Designing a minibinder for a Parcubacteria oxidase-like domain

The chemical problem at this site is to cover beta strands bearing mostly small side chains, while accommodating the tryptophans and charged groups around them. The target is a pyridoxamine 5'-phosphate oxidase N-terminal domain-containing protein from the Parcubacteria group, and the 67-residue binder meets it with two helices and a loop. All structures and binding outcomes here are a computer's predictions, not experimental observations.

Target sequence: MISPGLKKFIESNAMALATVGKNGKPHNIAVAYVKVVEGKLVISNAHIKVSIKNIEQNPNVSIAVWNKEWEKACVGFEIVGKAKNYTGEKWFEYVCNMPDNEGYKIKSAIVVTPTKIKKLES

Starting binder: MSLPVRLGLAILRFKSENGVTSPEGIREAAASFARVFLSLEKGVPDPPEDEVRALAEEILREWRKEQ

Folding the sequences together gives this model.
């Protein structure tokens, strides 16, 4: 589902992660250093709390990712998927060993399995 | 329609499909996305509130056309 080109795009940009809490309360956060592994988006968690609580009761998430020079190239993607939070095992081990995370106290990995990807242009 | 407005609309559709349907909830979702977008673009945690409001209103204006 994720091409090599989209993998590079995701891994090169910051993005917004959207979750929905109890009673339909919306929540958006910025995430960075997201990696694509086995067709999934892997988000390292050092300080994320509300989004994890939301994912536990509603695993549906959406990610907005766009290029840094969007005014020139106007490229973005909507990535809808299902998220799980891992505090152990291979996904947690992966984020703990990421060079980008050296010096940070990582508490979990949020792993998003994409279900729909849409390119957005203007 | 600009890319940030297109991204904002995508987020609102997602949230609407997942139970955020009140006018207040939709407005909060637009402002929340606008704040994240501007924070990332400017490299600051607290972007100017007037700019957040302006982008959120652009998103909401386009959202209302789809309703």
């Amino acid at each position: 589902m994720i091409s090599p080109g989209l993998k590079k795009f995701i891994e090169s940009n910051a993005m917004a992660l959207a979750t929905v809490g109890k009673n339909g309360k919306p929540h958006n956060i910025a995430v960075a250093y997201v990696k694509v592994v086995e067709g999934k988006l892997v988000i390292s968690n050092a300080h994320i709390k509300v989004s994890i609580k939301n994912i536990e009761q509603n695993p549906n998430v959406s990610i907005a990712v766009w290029n840094k020079e969007w005014e020139k190239a106007c490229v973005g993607f909507e990535i809808v998927g299902k998220a799980k939070n891992y505090t152990g095992e291979k996904w947690f081990e992966y984020v703990c060993n990421m060079p980008d995370n050296e010096g940070y106290k990582i508490k979990s990995a949020i792993v998003v399995t994409p279900t729909k990807i849409k390119k957005l242009e203007s | 329609m600009s890319l940030p407005v297109r991204l904002g609309l995508a987020i609102l559709r997602f949230k609407s499909e997942n139970g955020v349907t009140s006018p207040e909830g939709i407005r909060e979702a637009a402002a929340s996305f606008a704040r994240v977008f501007l924070s990332l673009e400017k490299g600051v945690p607290d972007p100017p509130e007037d700019e957040v409001r302006a982008l959120a209103e652009e998103i909401l204006r386009e959202w209302r056309k789809e309703q």

Each design is built from, and compared with, the current lead, which at first is the starting binder.

Design 1. For the I11W and F37A variant, predicted binding strength shrinks sharply. In the current lead, binder Ile11 rests on target Ala18, and binder Phe37 lies against target Trp66 and Trp70. The variant cannot be placed reliably, so its contacts are unknown. Tryptophan may be too bulky to fit over the strands, and alanine gives up an aromatic surface, but either change could be responsible. Both are dropped.

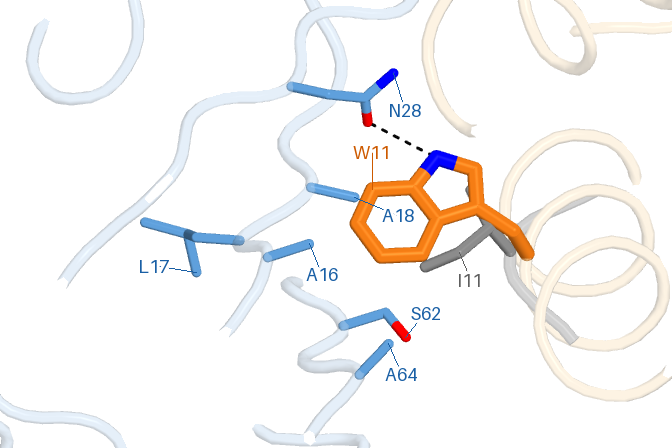
I11W near target Ala16, Ala18, Ser62 and Ala64, with the old side chain gray, the new one orange and target residues blue. Each close-up shows one of several predicted models, with close polar atoms joined by dashes; the text goes by what most predictions agree on, which may be fewer bonds.

Design 2. The modelled outcome of L40I and E41Q is an improvement. In helix 2, binder Ile40 keeps leucine's contacts with target Ala14, Met15, Ala30 and Trp66. Binder Gln41 retains the hydrogen bond to target Trp66 but leaves Trp70 for Lys68, bonding to its backbone. An amide can donate a hydrogen bond where a carboxylate cannot, which may help, though neither change is tested alone. This becomes the current lead.

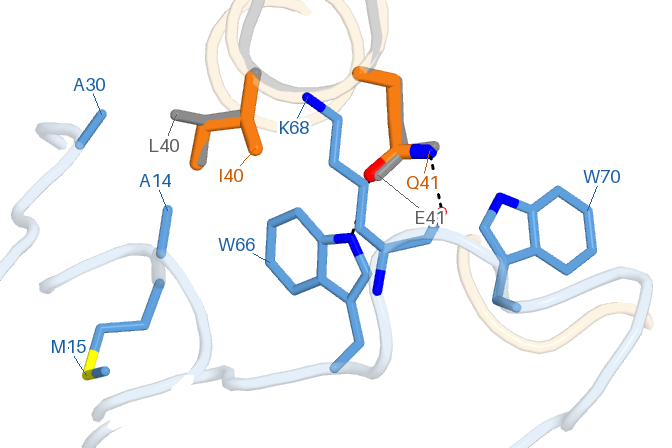
L40I and E41Q with target Ala14, Met15, Ala30, Trp66, Lys68 and Trp70.

Design 3. For L3V and E28D, the computed call is worse. Binder Leu3, early in helix 1, reaches target Trp70, Cys74, Val75, Gly76 and Leu120, whereas valine meets only Cys74 and Glu121. In helix 2, binder Asp28 almost loses the contact glutamate makes with target Pro26. Both side chains are a carbon shorter, so lost reach is a plausible cause. Neither is kept.

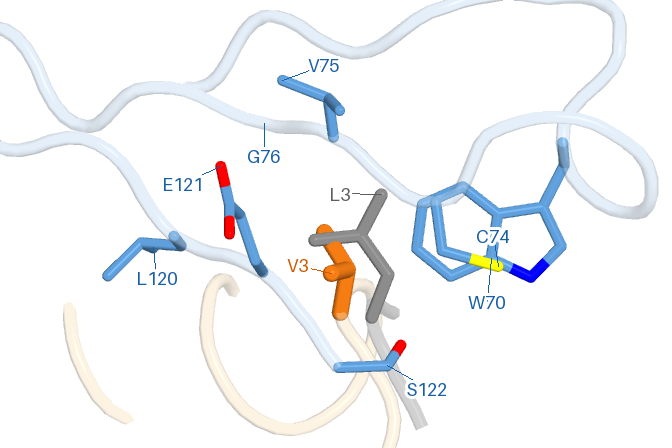
L3V beside target Trp70, Cys74, Val75, Gly76 and Leu120.

Design 4. Checked in silico, K15F with Q41E looks like a large upgrade. Binder Lys15, in helix 1, touches target Pro26 and hydrogen-bonds to the backbone of Thr19 and His27. Phenylalanine gives up those bonds and covers target Ala18, Val20, Pro26 and Asn28. This largely nonpolar patch probably suits an uncharged side chain, since taking a charge out of water is costly. The restored binder Glu41 still bonds to target Trp66 but lets go of Lys68. The gain belongs to the pair, and both enter the current lead.

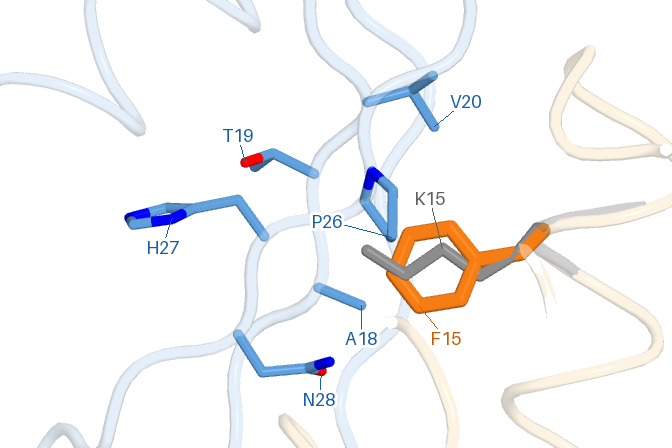
K15F among target Ala18, Thr19, Val20, Pro26, His27 and Asn28.

Design 5. The predicted binding call for E28L and E41R is essentially no change. Binder Leu28 stays on target Pro26 but loses glutamate's salt bridge to Lys25. Binder Arg41 exchanges the hydrogen bond with target Trp66 for a salt bridge to Glu71. These effects may cancel, or each may be small. The current lead stays.

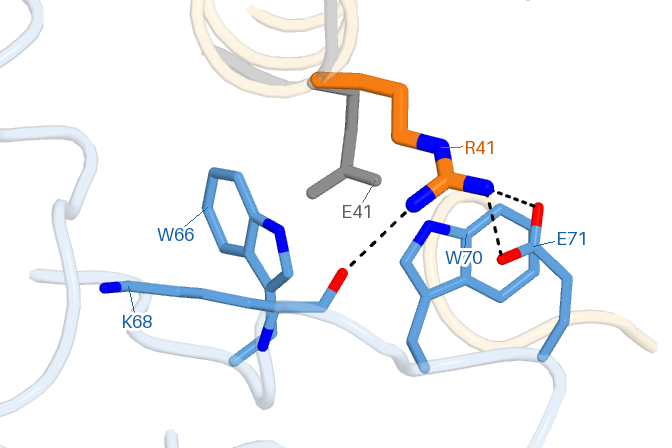
E41R with target Trp66, Lys68, Trp70 and Glu71.

Design 6. With A29T and V36L, expected binding strength falls steeply. Binder Thr29 only grazes target Pro26, where alanine sits snugly. Binder Leu36 meets the same target residues as valine: Ala16, Asn28, Ile29 and Ala30. Meanwhile, binder Phe15 and Ser32 lose packing against target Asn28, and binder Ile40 loses target Met15. Extra bulk at one or both positions may unseat helix 2. Both changes are discarded.

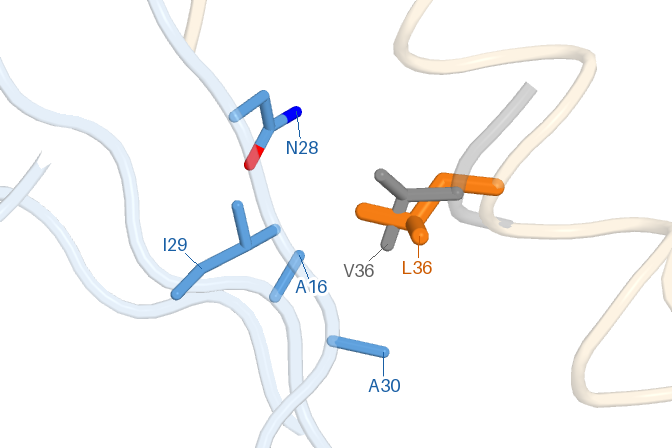
V36L against target Ala16, Asn28, Ile29 and Ala30.

Design 7. The computed outcome of F15Y and I40L for target engagement is little change. Binder Tyr15 covers much the same patch as phenylalanine and adds hydrogen bonds to target Asn28 and the backbone of Thr19 and His27. Binder Leu40 keeps isoleucine's packing partners but loses a backbone hydrogen bond to target Lys68. The new bonds may only repay the cost of stripping water from the hydroxyl. Neither change is adopted.

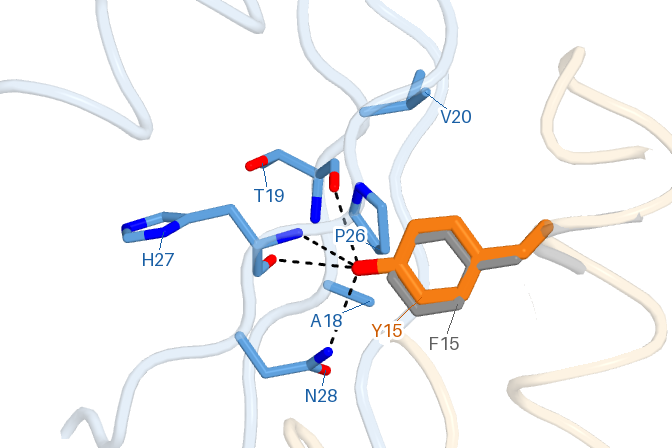
F15Y near target Thr19, Pro26, His27 and Asn28.

Design 8. For R6A and S32E, the modelled call is no real difference. Binder Arg6 lies along target Glu121 and Ser122, while alanine just brushes Leu120. Binder Glu32 replaces serine's contacts with target Asn28 by hydrogen bonds to the backbone of His27 and Asn28. The arginine's contacts at the end of the target chain seem dispensable, unless the new bonds compensate. The current lead stands.

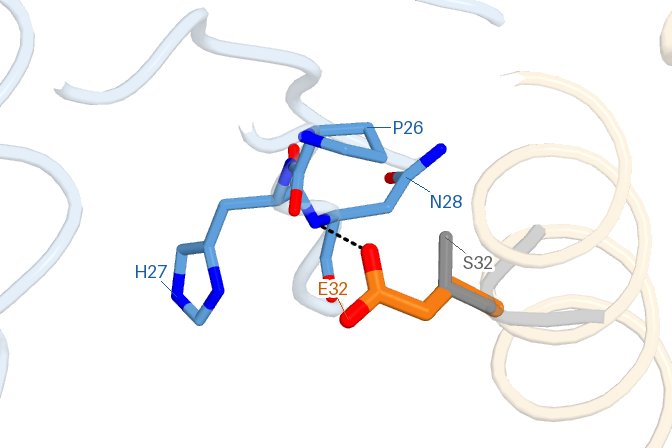
S32E beside target Pro26, His27 and Asn28.

Design 9. In silico, F14L with E41Y looks like a downgrade. Binder Leu14 keeps phenylalanine's target partners, Ala18, Val20, Asn60, Val61 and Ser62. Binder Tyr41 leans on target Trp70 and gives up the bond to Trp66. Elsewhere, binder Phe15 loses target Asn28, and binder Val20 loses target Pro26. The fit may be looser, but the contacts do not single out a cause. The pair is dropped.

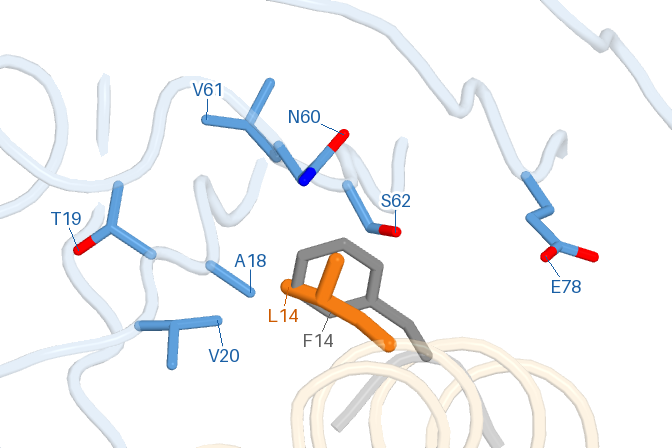
F14L among target Ala18, Val20, Asn60, Val61 and Ser62.

Design 10. The predicted binding call for F14S and E41F is about even. Binder Ser14 gives up the ring's packing and hydrogen-bonds to target Glu78, while binder Phe41 leaves target Trp66 for Trp70 and Glu71. Binder Ile11 gains target Ser62 and Ala64, as it also does in design 9. The contacts do not explain why this more drastic pair fares better than that one. The current lead is retained.

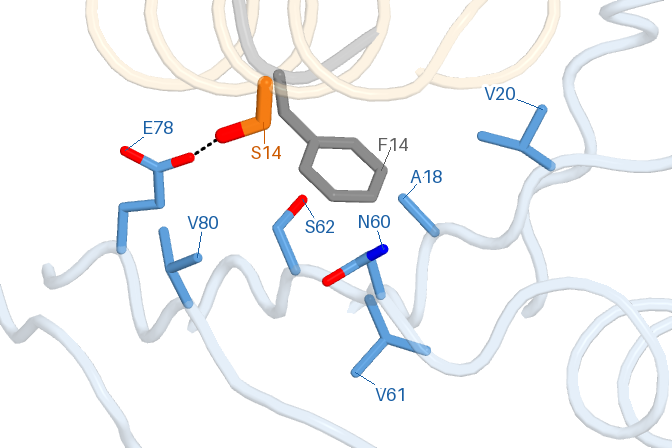
F14S with target Ala18, Val20, Ser62, Glu78 and Val80.

Design 11. For the A10D and F37Y variant, computed binding strength persists. Binder Ala10 touches target Glu78. Aspartate there forms a salt bridge with target Lys118 but also brings its negative charge near Glu78, so attraction and repulsion may offset each other. Binder Tyr37 keeps an aromatic ring against target Trp66. Neither change carries forward.

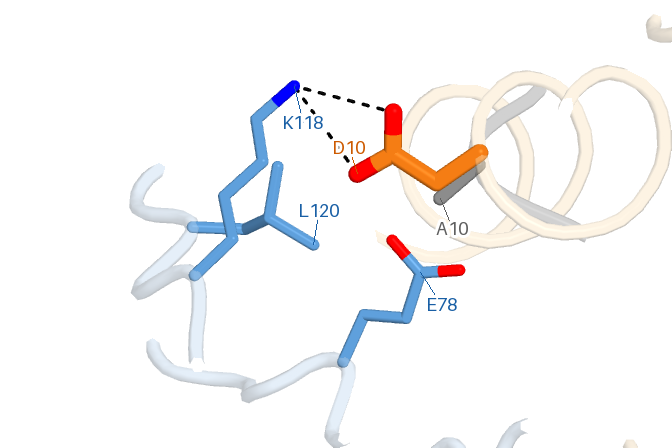
A10D near target Glu78, Lys118 and Leu120.

Design 12. The expected outcome of A10T and N18Q is much the same engagement. Binder Thr10 rests on target Glu78, as alanine does. Late in helix 1, binder Gln18 trades a hydrogen bond to target Asn60 for one to Asn58, and lies against target Val20 and Asn60. One polar contact appears to substitute for another. The current lead holds.

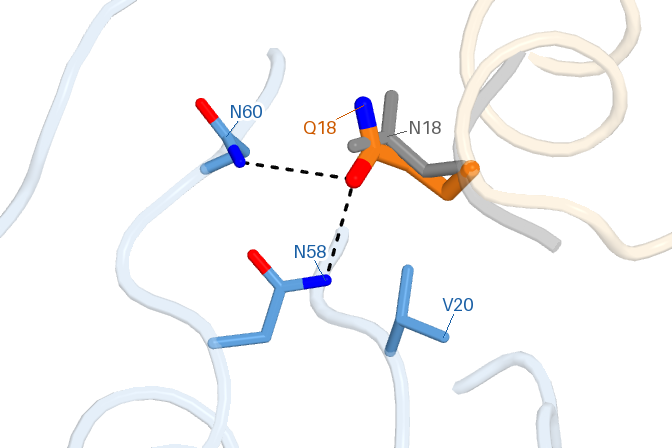
N18Q beside target Val20, Asn58 and Asn60.

Design 13. For A10G and E41R, the predicted call is no appreciable difference. Binder Gly10 scarcely reaches target Glu78. Binder Arg41 again swaps the bond to target Trp66 for a salt bridge with Glu71, this time also touching Trp70. Together with design 5, this suggests that position 41 can find a partner with either charge. Both changes are set aside.

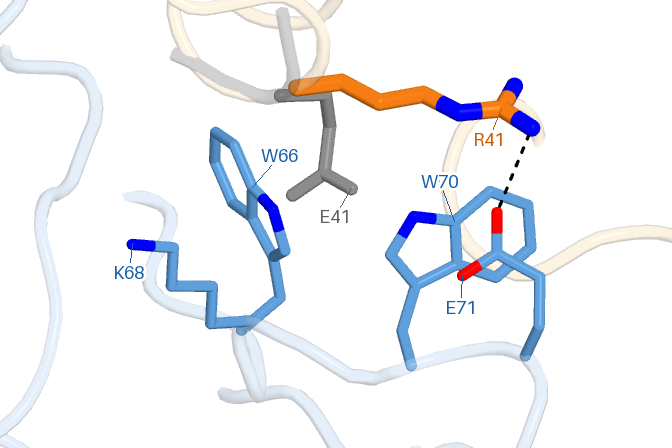
E41R near target Trp66, Trp70 and Glu71.

Design 14. Checked computationally, F14Y with F33L looks like a wash. Binder Tyr14 preserves the ring's contacts, adds target Thr19, and hydrogen-bonds to the backbone of Ala18 and Asn60. Binder Leu33 meets target Asn28, whereas phenylalanine meets Ala16. As in design 7, the added bonds may simply replace bonds to water. The current lead is unchanged.

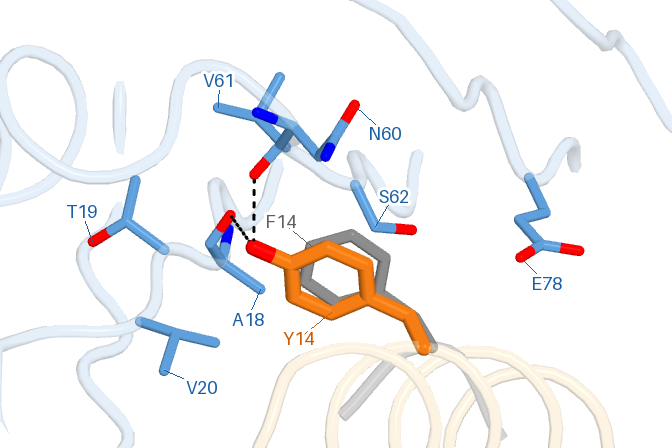
F14Y among target Ala18, Thr19, Val20, Asn60 and Ser62.

Design 15. The modelled binding call for L7A and V20I is roughly no change. Binder Leu7 sits against target Ala64, Trp66 and Leu120, and alanine gives up most of that contact. In the binder's loop, Ile20 adds target Lys25 to valine's partners, Gly24 and Pro26. Binder Leu3 now reaches target Trp66, and binder Arg6 engages target Leu120, so neighbours may cover for the missing leucine. Neither change is kept.

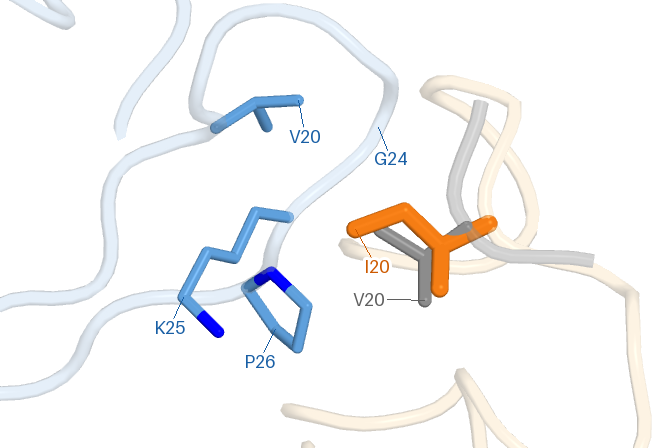
Binder V20I beside target Val20, Gly24, Lys25 and Pro26.

Design 16. For the R6T and F15M variant, predicted binding strength holds about level. Binder Thr6 touches target Leu120 instead of Glu121 and Ser122. Binder Met15 keeps only target Pro26 from the ring's patch, while binder Asn18 and Val20 pick up target Val20. An uncharged side chain at position 15 may therefore matter more than a ring. The current lead remains.

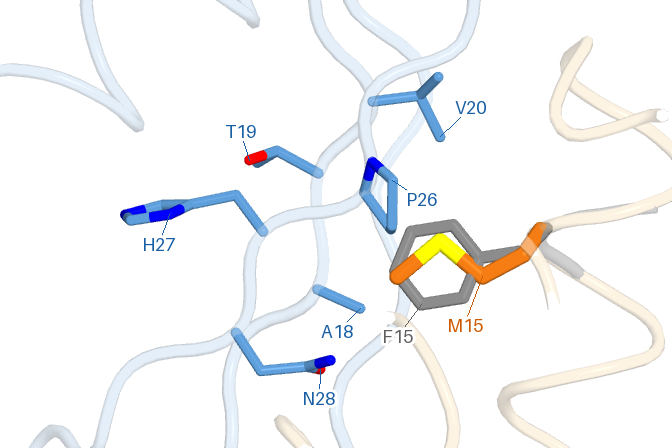
F15M with target Ala18, Val20, Pro26 and Asn28.

The best overall is design 4, which differs from the start by K15F and L40I, position 41 having returned to glutamate. It is predicted to bind far better than the starting binder, and its interface is modelled with confidence.

Final binder: MSLPVRLGLAILRFFSENGVTSPEGIREAAASFARVFLSIEKGVPDPPEDEVRALAEEILREWRKEQ

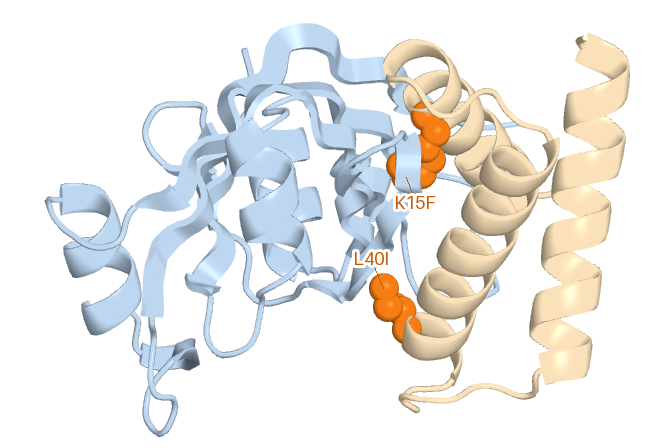
The whole final complex, with the target pale blue, the binder pale orange and the side chains that differ from the start as orange spheres.

The predictions favor a close, mostly nonpolar fit across the target's strands, although the paired changes make each single-position preference an inference. Binder position 15 does best with an uncharged, largely hydrophobic side chain by target Pro26: phenylalanine, with tyrosine or methionine tolerated. The models also favor leucine's reach at binder position 3, isoleucine at 11, small alanine and valine at 29 and 36, and, against target Trp66, an aromatic ring at 37 and isoleucine or leucine at 40.

Binder positions 6, 10 and 18 appear more forgiving, as do 14 and 41, apart from the pairing of Leu14 with Tyr41. Extra hydrogen bonds and salt bridges bring no dependable predicted gain. The other combinations to avoid are shortening positions 3 and 28, enlarging 29 and 36, and placing tryptophan at 11 while removing the ring at 37.